# Side-chain replacements in a minibinder against immunity protein Imm6

The starting minibinder covered a largely nonpolar surface of Imm6, formed by a long loop and neighboring helices and edged by arginines. Of its three helices, the third supplied most contacts.

Target sequence: MTDVPPDARDDAAQVLHCALAGDSDAVVDTFDAVVDRSGMAGAYDVAWCLAAAMVGDSVPHGTWTLDFPGIDEARYDARWVARFISAYANSDVPTGEALFGAALADGQLPECLLTLAGSAVATLRRRTV

Starting binder: RSAFDFLTEEEEKRDLGLDEKEKLRPMRKWYEEVEKESDPEVREFGLRMFEIAFNLFILFYLQ

Computed backbone of the complex, before any changes:
């Protein structure tokens, strides 16, 4: 069993800082550095941390989905992000890993990670009261 | 002010076609169902999930 390592949390914080600044190149560079240090497993852990930041710690029992109306007609990255975060909310690690691998195999992973980071920034900004 | 009111304001601010308005109706319905939840913890979590989904819907729709 593997918990998310502490450096994945630090890297996710760095991704959020870059995304907040609107610096998509820096977001990509941060993920590239993670892959150089820790491989694709490291990048997965960072993505999982971003989902955790959006969903939070206290997930009620149930089956959760972010599939919005019209999602089947949405861009690849929007479909991916909705389903990846849903996997997190359901504690469905195998689905999260499968989605990550599919985005990589489809050549879509950089776009998916950028959209995930953007969604995280947008979500966290709206939570201020 | 609720997310439902925000959706209404977005529809009024934009010259939306019929197809866009049809997509917004199910989002309004989703929000309404979340608000009906009597357990405050489940309702609060449902609203967080709705907000994430709404942000993704807006990216899909308004891009």
């Amino acid at each position: 069993m593997t918990d998310v390592p502490p450096d994945a949390r630090d890297d996710a914080a760095q991704v959020l800082h870059c995304a907040l600044a609107g610096d998509s190149d820096a977001v990509v560079d941060t993920f590239d550095a993670v892959v150089d240090r820790s491989g694709m497993a490291g990048a997965y852990d960072v993505a999982w941390c971003l989902a955790a930041a959006m969903v939070g710690d206290s997930v009620p029992h149930g089956t959760w989905t972010l599939d919005f109306p019209g999602i089947d007609e949405a861009r690849y990255d929007a479909r991916w992000v909705a389903r990846f975060i849903s996997a997190y909310a359901n504690s469905d690690v195998p689905t999260g890993e499968a989605l990550f691998g599919a985005a990589l195999a489809d050549g879509q992973l950089p776009e998916c990670l950028l959209t995930l980071a953007g969604s995280a920034v947008a979500t966290l900004r709206r939570r201020t009261v | 002010r609720s997310a439902f009111d925000f959706l209404t304001e977005e529809e009024e601010k934009r010259d939306l076609g019929l197809d866009e308005k049809e997509k917004l109706r199910p989002m309004r319905k989703w929000y309404e169902e979340v608000e009906k939840e009597s357990d405050p913890e489940v309702r609060e979590f449902g609203l967080r999930m709705f907000e994430i989904a709404f942000n993704l819907f807006i990216l899909f729709y308004l891009q």

All structures and binding outcomes described here came from computation, not experiment. Each round made replacements in the binder, beginning from the current lead.

## Round 1: p.Leu56Tyr and p.Phe60Pro

In helix 3, Leu56 touched target Phe68, Val81 and Ala82, and Phe60 touched target Phe68, Glu73 and Ala74. Carrying both replacements, the binder was predicted to bind far more weakly than the starting design. No reliable pose emerged; proline may have distorted the helix, or tyrosine crowded the site.

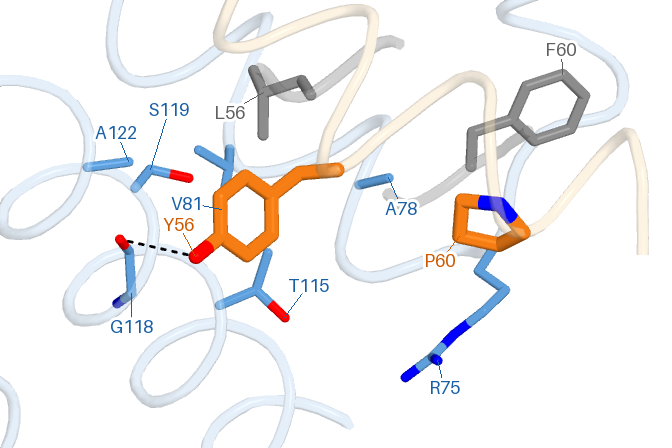
Replacements p.Leu56Tyr and p.Phe60Pro near Ala78 and Val81, with old side chains gray, new ones orange and target residues blue. The close-ups each come from a single predicted structure, whose polar contacts are dashed; only those that persist from model to model count as bonds in the text.

## Round 2: p.Arg48Lys, p.Leu56Glu and p.Phe57Trp

Binder Arg48 hydrogen-bonded to the target's Val55 backbone, while Leu56 and Phe57 met target Phe68. The replacements left the predicted hold far looser. The binder could not be placed confidently, perhaps because glutamate brought charge into a nonpolar site.

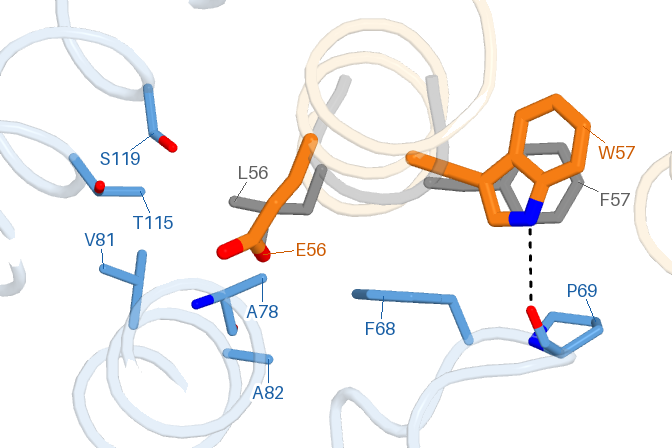
Replacements p.Leu56Glu and p.Phe57Trp near target Phe68 and Val81.

## Round 3: p.Lys23Arg and p.Ala53Met

Binder Lys23 had no steady partner, and Ala53 lay against target Leu66. If these replacements were made, binding would probably be compromised. No dependable pose resulted; position 53 may have had little room.

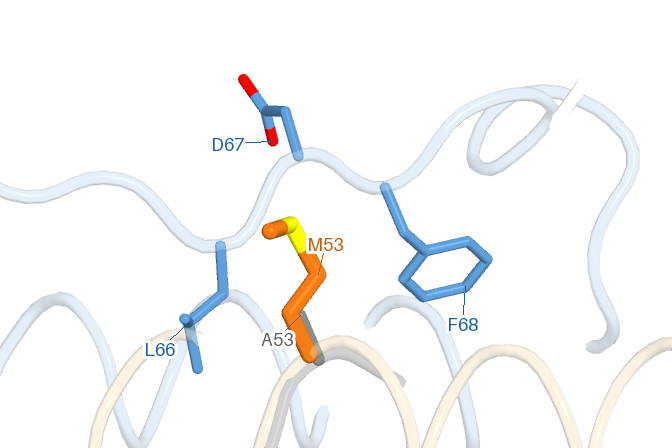
Replacement p.Ala53Met near target Leu66 and Phe68.

## Round 4: p.Pro26Val

Pro26, in helix 2, rested on target Pro69. With valine, the modelled interaction was stronger, and this design became the current lead. Val26 kept the contact, binder Lys23 joined it, and Glu10 formed a salt bridge to target Arg126. Removing proline plausibly steadied the helix.

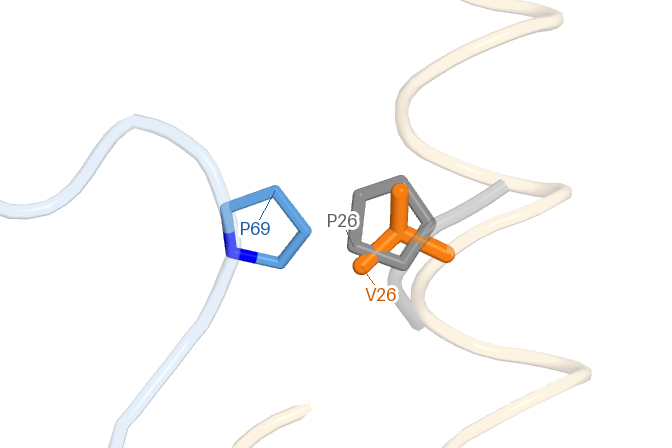
Replacement p.Pro26Val beside target Pro69.

## Round 5: p.Lys23Leu and p.Ile52Arg

Lys23 touched target Pro69, and Ile52 sat among target Met54, Val55, Leu66 and Ile85. The pair left the computed hold much looser. No credible pose remained, probably because arginine suited that hydrophobic cluster poorly.

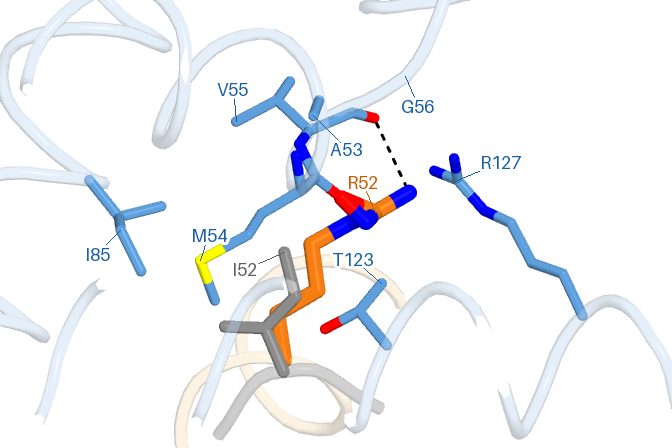
Replacement p.Ile52Arg near target Met54, Val55 and Ile85.

## Round 6: p.Phe6Trp and p.Phe60Val

Phe6, in helix 1, lay on target Arg126; Phe60 now reached target Arg75, Asp77, Ala78 and Thr115. Binding was predicted to improve, and both replacements were kept. Trp6 retained its partner, Val60 touched only target Ala78, and Arg48 gained a backbone hydrogen bond to target Arg127. Either the broader ring or the compact valine may have fitted better.

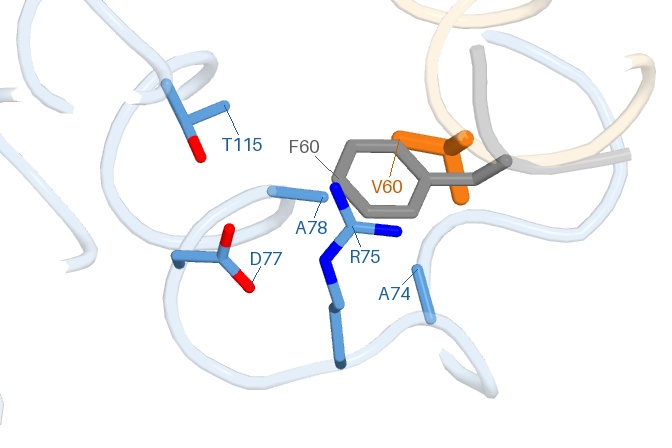
Replacement p.Phe60Val near target Arg75 and Ala78.

## Round 7: p.Met27Trp and p.Trp30Phe

Both helix 2 residues touched target Phe68 and Pro69, and Trp30 also reached target Asp67. Carrying the pair, the binder formed a far weaker predicted interaction. Trp27 kept its partners but Phe30 disengaged, suggesting a poorer fit along the loop.

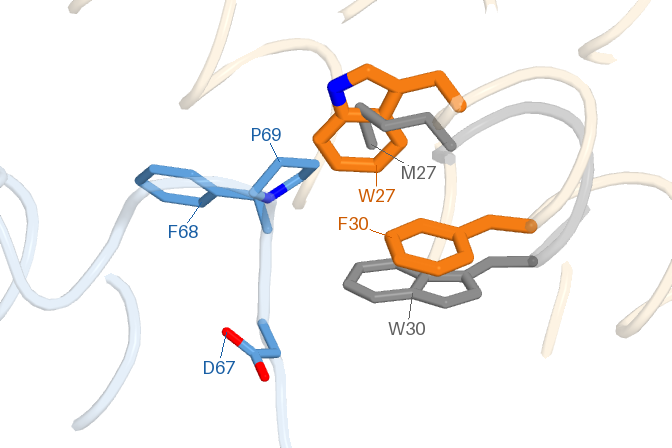
Replacements p.Met27Trp and p.Trp30Phe near target Phe68 and Pro69.

## Round 8: p.Val26Glu, p.Val42Gln and p.Ile58Val

Val26 met target Pro69, Val42 met target His61 and Trp64, and binder Ile58 had no regular contact. The replacements left the modelled hold far looser. Although Gln42 bonded to the target backbone at Val59 and His61, Glu26 put charge against nonpolar target Pro69, a plausible cost.

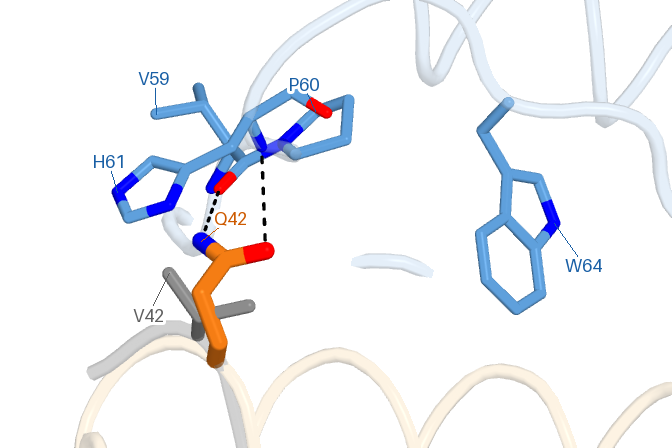
Replacement p.Val42Gln near target Val59 and His61.

## Round 9: p.Arg48Gln

Arg48 hydrogen-bonded to target Val55, Asp57 and Arg127. If this replacement were made, binding would probably be about unchanged, and it was not kept. Gln48 merely grazed target Arg127, so those bonds apparently gave little net benefit.

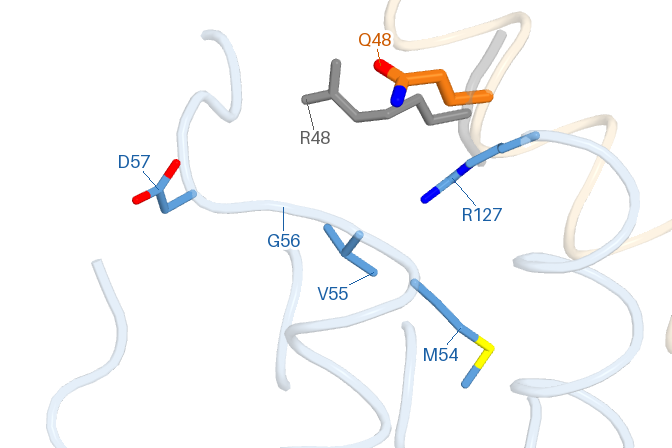
Replacement p.Arg48Gln near target Val55 and Arg127.

## Round 10: p.Trp30Gln and p.Val34Leu

Trp30 covered target Asp67 through Pro69, while binder Val34 lacked a steady partner. With both replacements, the computed interaction was stronger, giving a new current lead. Gln30 only brushed target Pro69 and binder Leu34 remained unengaged, so the contacts did not explain the gain.

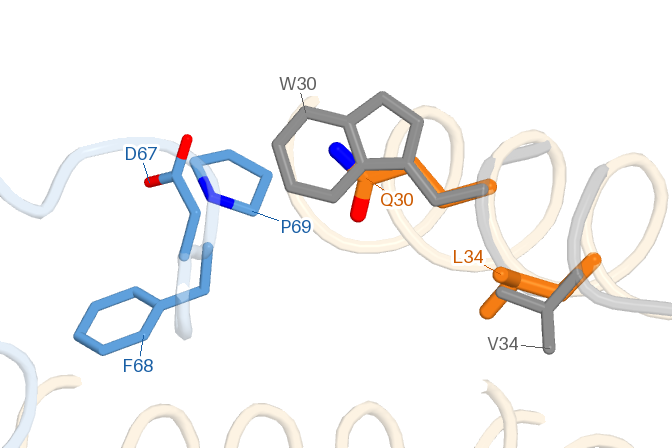
Replacements p.Trp30Gln and p.Val34Leu with target Asp67 through Pro69.

## Round 11: p.Trp6Phe, p.Lys21Arg and p.Lys23Met

Trp6 touched target Arg126 and Lys23 target Pro69; binder Lys21 made no lasting contact. The replacements left the predicted hold looser. Both contacts persisted, but Phe54 left target Arg126 and Arg48 lost its backbone bond to target Arg127. Those interactions had arrived with Trp6, which may have supported them.

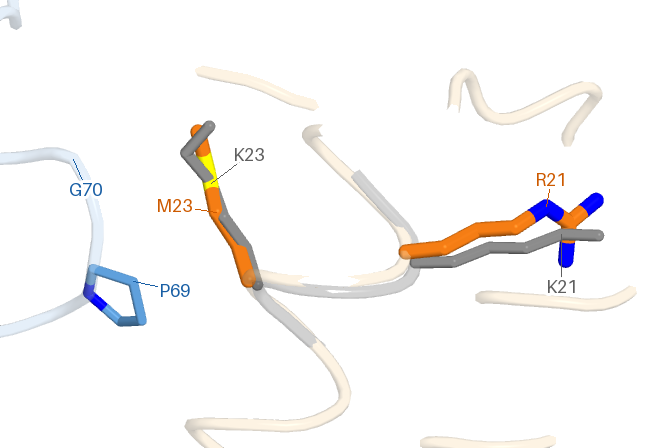
Replacements p.Lys23Met and p.Lys21Arg with target Pro69 and Gly70.

## Round 12: p.Trp6Asp and p.Val60Ile

Trp6 rested on target Arg126, and Val60 on target Ala78. With these replacements, binding would probably be compromised. Ile60 kept its partner, while Asp6 formed a salt bridge to target Arg126 as binder Glu10 lost its own. The exchange may not have repaid the lost ring.

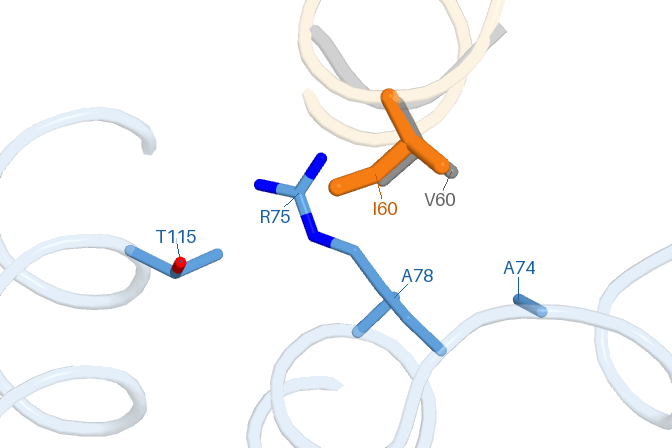
Replacement p.Val60Ile near target Ala78.

## Round 13: p.Ala53Glu and p.Val60Arg

Ala53 touched target Leu66, and Val60 target Ala78. Carrying both charges, the binder formed a much weaker modelled interaction. Glu53 bonded to the target's Asp67 backbone, and Arg60 paired with target Asp77 but approached target Arg75. Repulsion and the cost of stripping water from charges may have outweighed the new bonds.

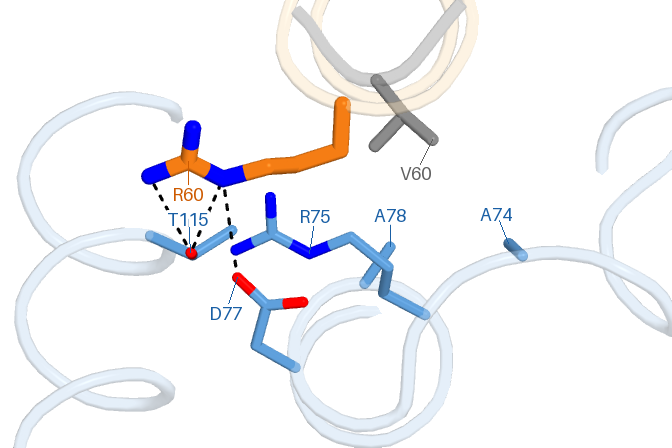
Replacement p.Val60Arg near target Arg75 and Asp77.

## Round 14: p.Trp6Tyr, p.Met27Trp and p.Phe57Ile

Trp6 met target Arg126, while Met27 and Phe57 shared target Phe68. The replacements left the expected hold far looser. Binder Trp27 and Ile57 stayed in contact, but Tyr6 disengaged and salt bridges to target Arg126 and Arg127 disappeared, possibly loosening that edge.

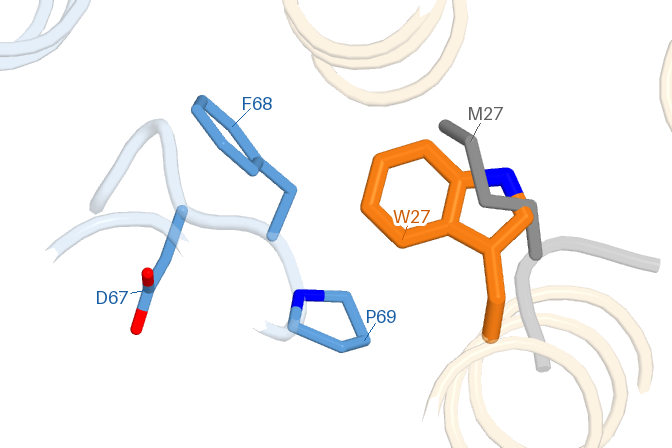
Replacement p.Met27Trp near target Phe68 and Pro69.

## Round 15: p.Asn55Met and p.Phe57Asn

Asn55 hydrogen-bonded to target Arg126, and Phe57 lay against target Phe68. If both were replaced, binding would probably be severely compromised. The new residues kept the same neighbors, but losing a hydrogen bond and an aromatic pairing was likely costly.

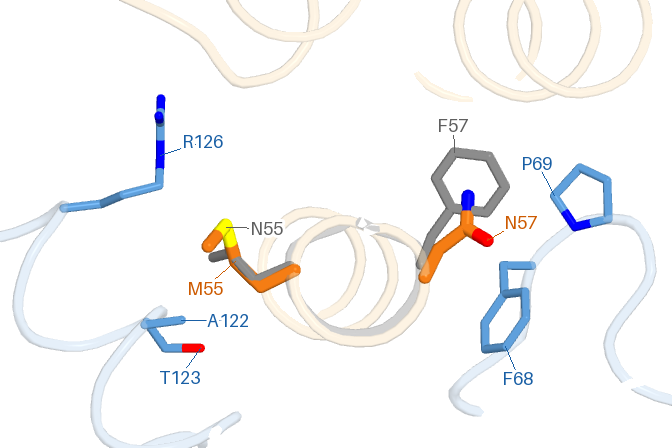
Replacements p.Asn55Met and p.Phe57Asn near target Arg126 and Phe68.

## Round 16: p.Ala53Trp and p.Leu59Asn

Ala53 touched target Leu66, while Leu59 skimmed target Arg75, Thr115, Gly118 and Ser119. With this pair, the predicted interaction was far weaker. Binder Asn59 disengaged, and Trp53 reached target Leu66, Phe68 and Ala82. Its bulk may have displaced binder Met27 and Met49, which both lost loop contacts.

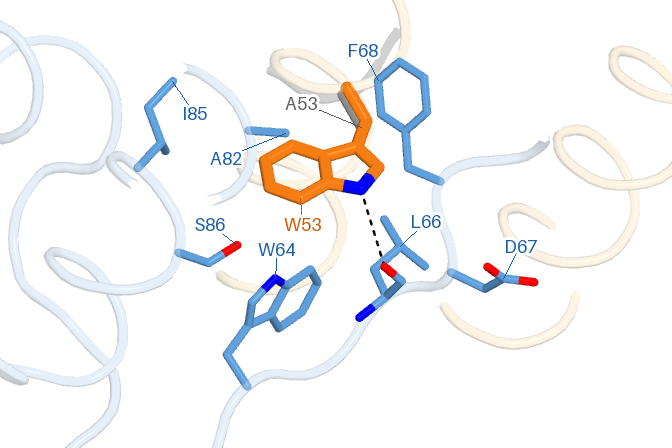
Replacement p.Ala53Trp near target Leu66, Phe68 and Ala82.

## Round 17: p.Val26Leu, p.Val42Gln and p.Leu59Ile

Val26 rested on target Pro69, Val42 grazed target Pro60 and Trp64, and binder Leu59 made only glancing contacts. The replacements left the computed hold tighter, and all were kept. Leu26 retained its partner, Gln42 bonded to the target's His61 backbone, and Ile59 settled on target Ser119. Any could have helped, and Gln42 alone was unlikely to explain round 8.

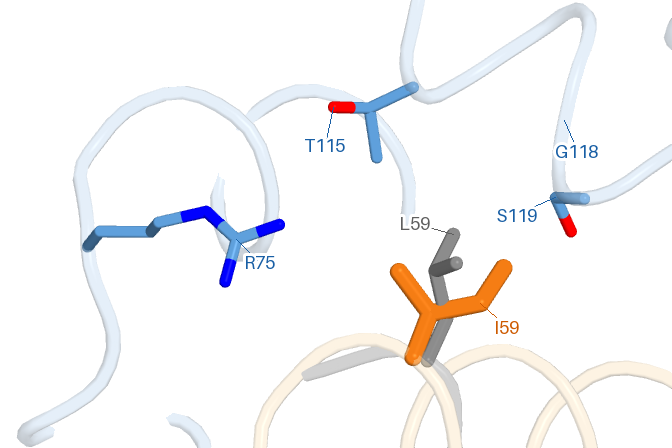
Replacement p.Leu59Ile near target Thr115 and Ser119.

## Round 18: p.Trp6Gln, p.Thr8Ile and p.Gln42Glu

Trp6 touched target Arg126, Gln42 engaged target His61 and Trp64, and binder Thr8 had no steady partner. With these replacements, binding would probably be greatly compromised. Binder Gln6 and Ile8 made no stable contact, and Glu42 lost the backbone bond, probably because glutamate lacks glutamine's hydrogen-bond donor.

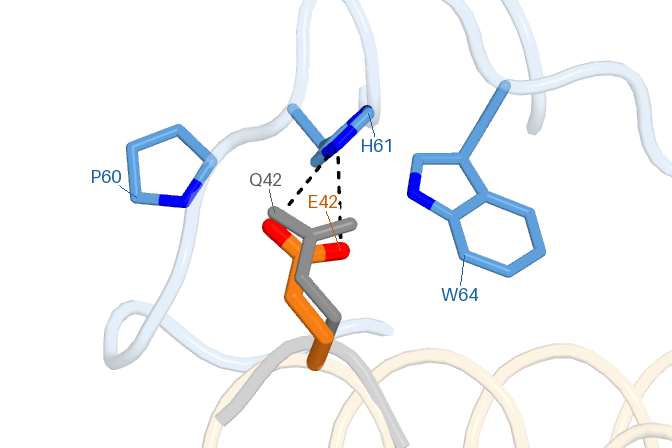
Replacement p.Gln42Glu near target His61 and Trp64.

## The resulting design and the target's preferences

The best design came from round 17, with a confidently modelled interface and far better predicted binding than the start. It carried p.Phe6Trp, p.Pro26Leu, p.Trp30Gln, p.Val34Leu, p.Val42Gln, p.Leu59Ile and p.Phe60Val.

Final binder: RSAFDWLTEEEEKRDLGLDEKEKLRLMRKQYEELEKESDPEQREFGLRMFEIAFNLFIIVYLQ

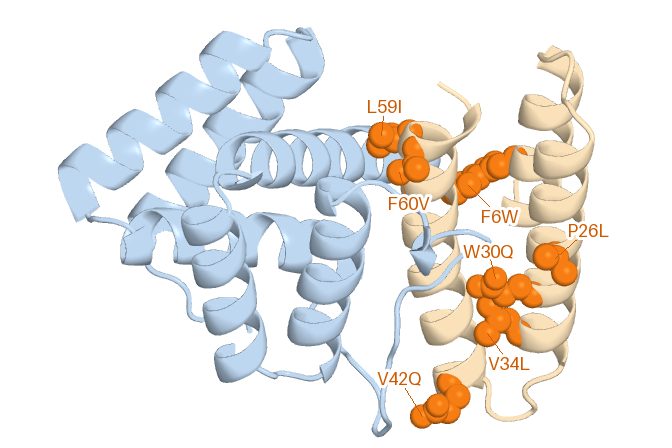
The final complex, with the target pale blue, the binder pale orange and side chains differing from the start as orange spheres.

The predictions favored a nonpolar face on binder helix 3, where Phe45, Met49, Ile52, a small Ala53, Leu56 and Phe57 covered the target around Val55, Leu66 and Phe68. They also favored aliphatic residues at binder positions 26, 59 and 60, tryptophan at 6 against target Arg126, and neutral, hydrogen-bonding amides at 30, 42 and 55. Position 48 tolerated glutamine.

Designs were disfavored when they carried charge at binder positions 26, 42, 52, 53, 56 or 60, added bulk at 27 or 53, proline at 26 or 60, or substitutes for Trp6 or Phe57. Because most replacements were tested in combination, these individual preferences remain inferences.